Scientist: The target is an N-acetyltransferase domain-containing protein: MVRLERLRPDHADALLAFERENRAYFARTVPDRGDTFFTPDGFAARLRSLLTEQGLGVCHFHVLIDDEDRLIGRVNLMDVEDGSAELGYRVGESAAGKGVATAAVGAMCELAARAYGLSALTAITTLDNLASRTVLERNAFTPTGELTVDSRPGIAYRRAL

The starting nanobody, numbered sequentially along its chain, is: EVQLVESGGGLVQAGGSLRLSCAASGFPVNRYPMGWYRQAPGKQRVVVASISRDGLHLYANSVKGRFTISRDNAKNTVYLQMNSLKPEDTAVYYCARAKRAWSPRAASWGQGTQVTVSS

Colleague: All structures here are computer models, and the effects on binding are predicted from their interfaces rather than measured.

Scientist: What does W102→L, in the binder's CDR3, do?

Colleague: It is predicted to diminish binding sharply, so the starting design stays the incumbent. The tryptophan rests against L147, on a target strand, and leucine still reaches that residue. Nearby, however, binder R100 loses its hydrogen bonds to the backbone of target D79, E81 and S84. The broad ring may therefore help hold CDR3 in position, in a way the smaller leucine cannot.

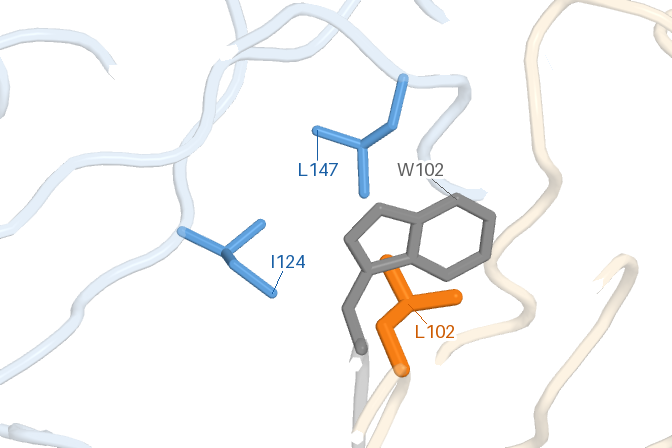
W102→L is shown beside target I124 and L147, with the old side chain gray, the new one orange and target residues blue. Dashes in these pictures mark polar contacts in a single prediction; a bond that most other predictions lack is treated as absent in the text.

Scientist: How about R100→K, in the same loop?

Colleague: This substitution is predicted to boost binding, and the variant becomes the incumbent. Arginine hydrogen-bonds to the backbone of target D79, E81 and S84. Lysine keeps the bonds to D79 and E81, bonds to the S84 side chain, and fits closely against D79, S84 and A85. Binder K99 also settles against target D82. A likely explanation is that lysine's compact charged tip suits this site better than arginine's wide, flat one, while still donating hydrogen bonds to backbone oxygens.

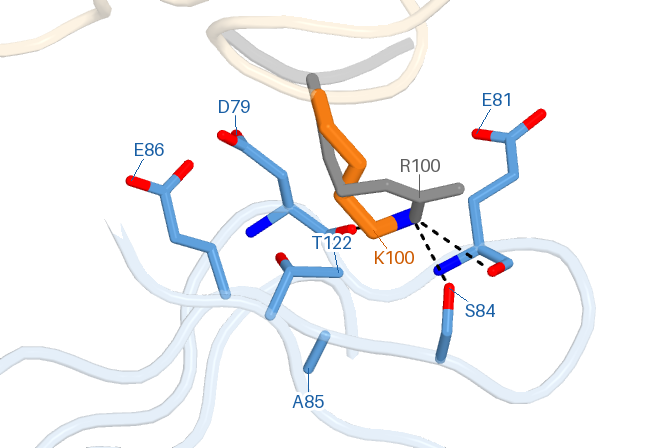
R100→K is shown with target D79, E81, S84, A85, E86 and T122.

Scientist: With K100 in place, what happens with L58→I in CDR2?

Colleague: Predicted binding is greatly diminished, and leucine stays. It spans target L147 and V149, whose side chains lie on the same face of a strand, whereas isoleucine contacts only L147. Binder N61 also loses its hydrogen bond to the target T148 backbone, and binder K99 its close fit against target D82. The two side chains are the same size, so shape is the probable cause: isoleucine branches closer to the backbone.

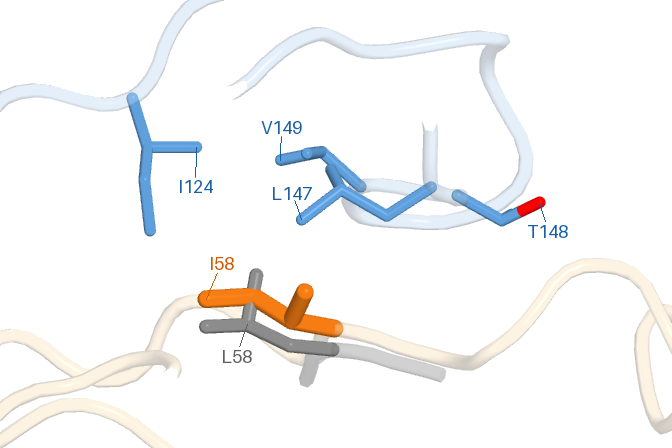
L58→I is shown with target I124, L147, T148 and V149.

Scientist: And A101→Y, back in CDR3?

Colleague: That is predicted to diminish binding by a wide margin, so alanine is kept. Alanine only grazes target D79, E86 and I124. Tyrosine makes fuller contact with E86 and I124, but neighbouring binder K100 loses its hydrogen bond to target S84. I infer that making room for the ring disturbs the loop, at a cost the added contact does not repay.

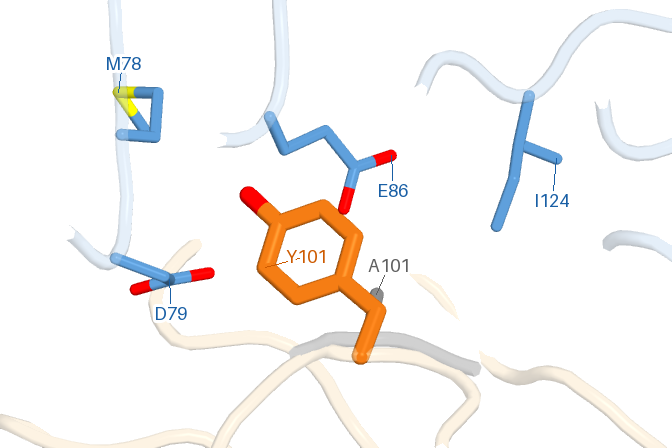
A101→Y appears alongside target M78, D79, E86 and I124.

Scientist: What comes of G55→L in CDR2?

Colleague: Predicted binding is essentially unchanged, and the incumbent keeps glycine. Either residue makes only glancing contact with D150, in a target loop, so the added hydrophobic side chain seems to find nothing to bury itself against.

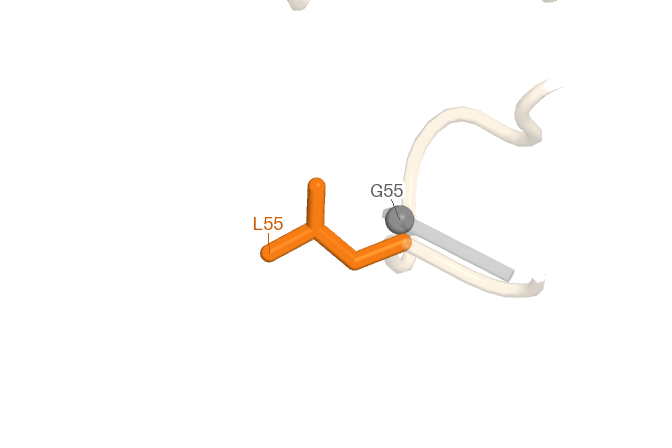
G55→L is shown with no target residue near enough to draw.

Scientist: How does K99→L in CDR3 fare?

Colleague: It is predicted to boost binding, giving a new incumbent with both L99 and K100. Lysine at 99 lies against target loop residues E81 and D82 and forms a salt bridge with D82. Leucine gives up that bridge but still lies against both, while binder R97 gains a salt bridge with target E81. Position 99 may matter mainly for its hydrocarbon surface, even beside acidic residues, provided another side chain supplies the positive charge.

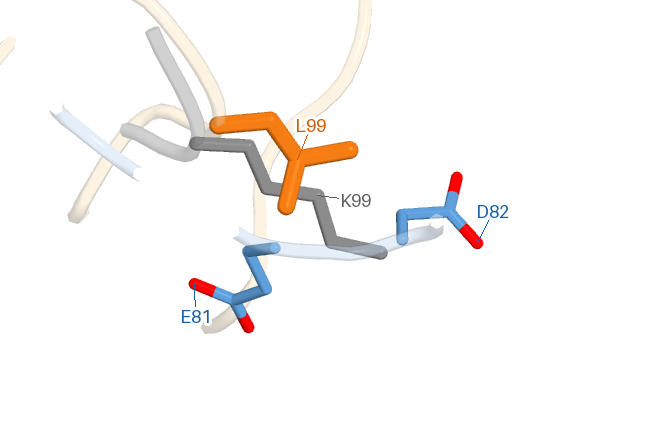
K99→L is shown next to target E81 and D82.

Scientist: What does L58→I do on this new background?

Colleague: Again it is predicted to diminish binding severely, and it is dropped. Isoleucine keeps target L147 but loses V149. Binder N61's hydrogen bond to the target T148 backbone goes too, as does the salt bridge from binder R97 to target E81. Binder L56 now leans on V149, but apparently cannot make up the difference.

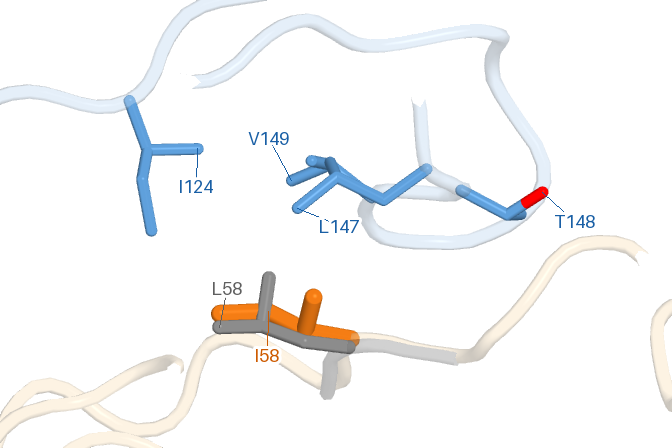
L58→I is drawn with target residues I124, L147, T148 and V149.

Scientist: And L58→V?

Colleague: Valine also strongly diminishes predicted binding, so L58 remains. Like isoleucine, it touches target L147 without reaching V149, binder L56 takes up contact with V149, and binder R97 loses its bridge to target E81. This time binder N61 keeps its hydrogen bond, so that loss is not needed for the penalty. The shared pattern suggests that side chains branched at the beta carbon fit this site poorly.

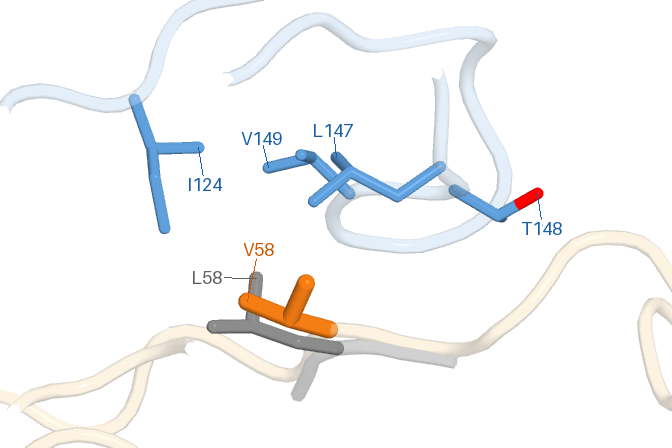
L58→V is shown with target I124, L147, T148 and V149.

Scientist: What about R97→Y, at the start of CDR3?

Colleague: Binding is predicted to diminish steeply, and arginine is retained. Its salt bridge with target E81 disappears, and tyrosine finds no lasting contact in return. Further along the loop, binder K100 loses its fit against target D79 and its hydrogen bond to S84, and the backbone of binder A101 loses a hydrogen bond to target E86. Arginine plausibly both pairs with the acidic loop and steadies the rest of CDR3.

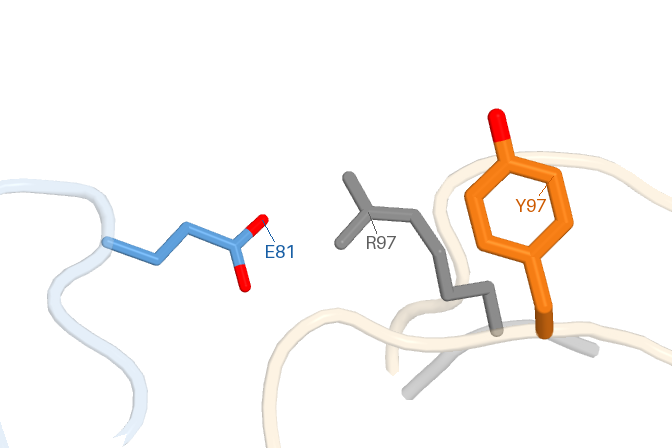
R97→Y is shown beside target E81.

Scientist: Returning to CDR2, how does G55→Y compare?

Colleague: It leaves predicted binding about level and is not carried forward. Tyrosine, like glycine, merely brushes target D150. With neither leucine nor an aromatic ring making a difference, this position appears to sit at the tolerant edge of the interface.

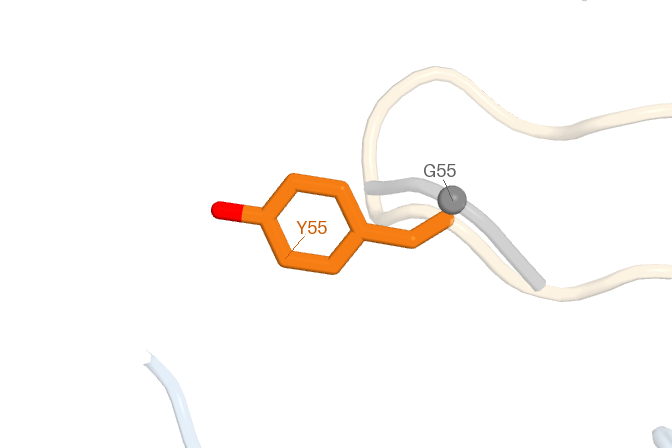
G55→Y is shown without target residues, as none is close enough.

Scientist: What is the effect of Y32→H in CDR1?

Colleague: A boost in binding is predicted, and H32 joins L99 and K100 in the incumbent. Neither tyrosine nor histidine touches the target consistently, so the contacts do not explain the gain. An indirect effect on the shape of the binder's loops is possible, but that is conjecture.

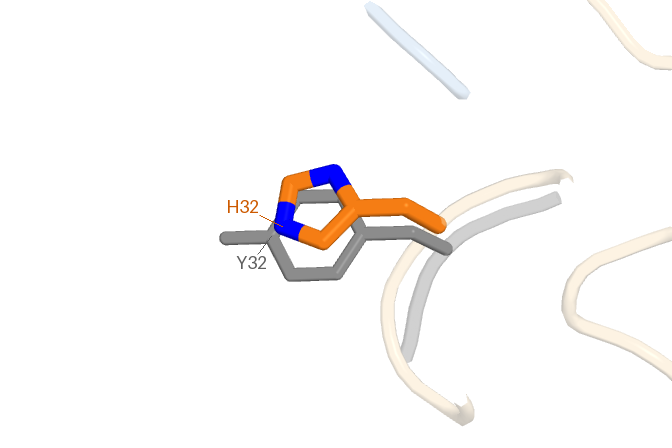
Y32→H is shown with no target residue within drawing range.

Scientist: How does L58→F do against that incumbent?

Colleague: Predicted binding holds about steady, so leucine stays. Phenylalanine preserves contact with both target L147 and V149 and adds I124, while binder D54 gains a salt bridge with R46 on a target helix. These additions bring no clear net benefit. Set beside isoleucine and valine, this suggests that reaching both L147 and V149 is what counts, and that a larger side chain is acceptable if it does so.

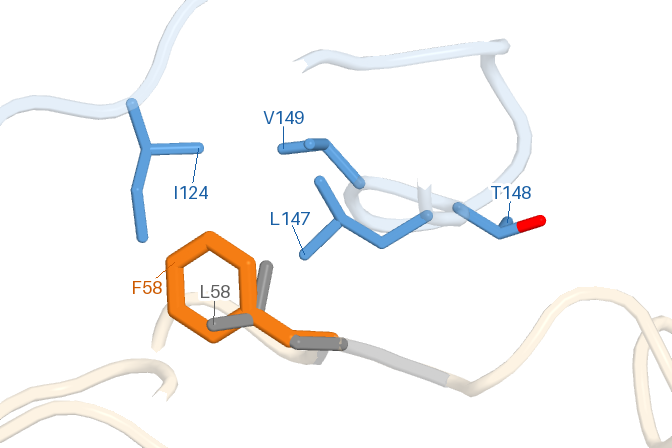
L58→F appears with target I124, L147, T148 and V149.

Scientist: And the nearby L56→I?

Colleague: No appreciable change in binding is predicted, and the incumbent stands. Both side chains only skim target V149 and D150. The same exchange that is so costly at binder position 58 is probably harmless here because no close fit depends on it.

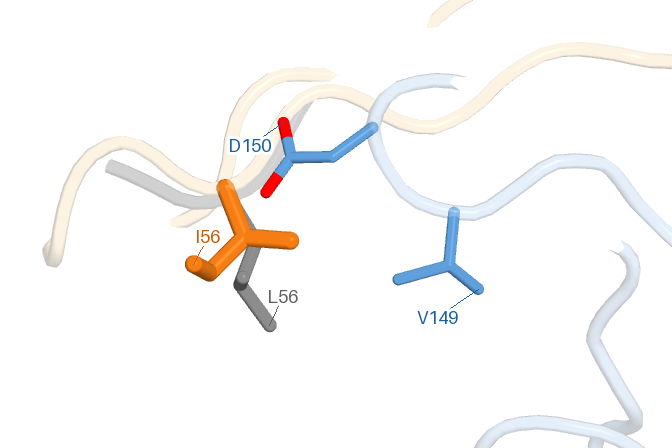
L56→I is shown near target V149 and D150.

Scientist: What happens with R53→F, also in CDR2?

Colleague: This variant is predicted to diminish binding and is set aside. Binder R53 forms a salt bridge with E53 on a target helix and lies against target M78. Phenylalanine keeps the M78 contact but loses the bridge. The cost may come from putting a bulky ring, unable to offer a hydrogen bond, beside acidic target residues.

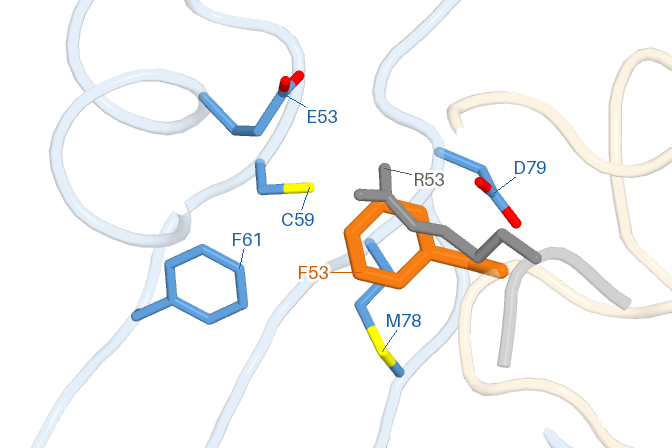
R53→F is shown with target E53, C59, F61, M78 and D79.

Scientist: And R53→S?

Colleague: Serine leaves predicted binding much the same, so arginine is kept. It loses both the bridge to target E53 and the contact with M78, but makes a hydrogen bond to target D79. The salt bridge is thus dispensable in the model, and its loss alone is unlikely to explain phenylalanine's result. The position seems to favor a polar group that can engage one of the nearby acids.

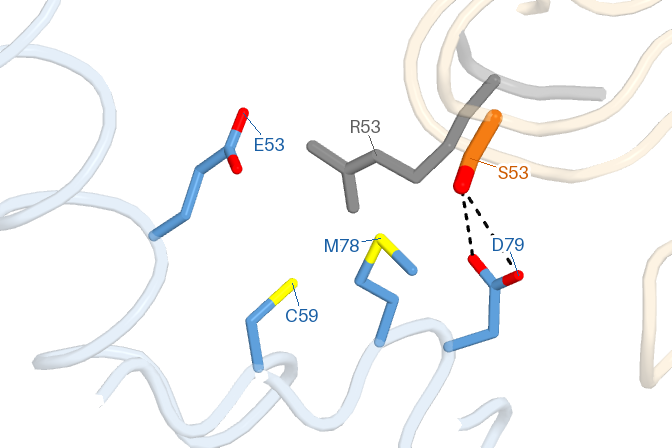
R53→S is shown with target E53, C59, M78 and D79.

Scientist: Which design is best overall?

Colleague: It is the incumbent carrying Y32→H, K99→L and R100→K, which together are predicted to boost binding greatly over the start, with a confidently modelled interface. Its sequence is: EVQLVESGGGLVQAGGSLRLSCAASGFPVNRHPMGWYRQAPGKQRVVVASISRDGLHLYANSVKGRFTISRDNAKNTVYLQMNSLKPEDTAVYYCARALKAWSPRAASWGQGTQVTVSS

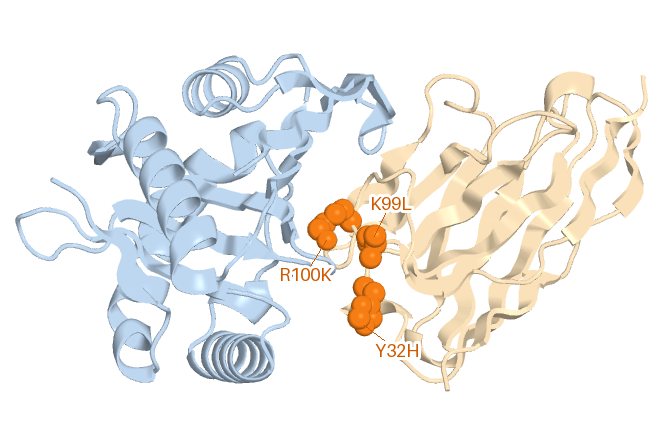
The final complex is shown with the target pale blue, the binder pale orange and the side chains that differ from the start as orange spheres.

Scientist: So what does this target want from a binder?

Colleague: The predictions favor a hold on two regions. Along target L147 to D150, binder H57 and Y59 pair backbone to backbone with D150 and T148, supported by framework N61 and K64, although no variant tests these four. Binder position 58 needs a hydrophobic side chain that spans target L147 and V149, such as leucine or phenylalanine, and position 102 does far better with tryptophan than leucine.

At the acidic stretch from target D79 to E86, the models favor binder R97 for its salt bridge, leucine at 99 for nonpolar contact, lysine at 100 for hydrogen bonds to the target backbone, and a small alanine at 101. Binder position 53 accepts arginine or serine, histidine is preferred to tyrosine at 32 for unclear reasons, and the substitutions at 55 and 56 matter little.

The predictions argue against beta-branched residues at 58, tyrosine at 97 or 101, and phenylalanine at 53. They also favor judging each substitution by its effect on the rest of the interface, since every large predicted loss here comes with contacts broken at other binder positions.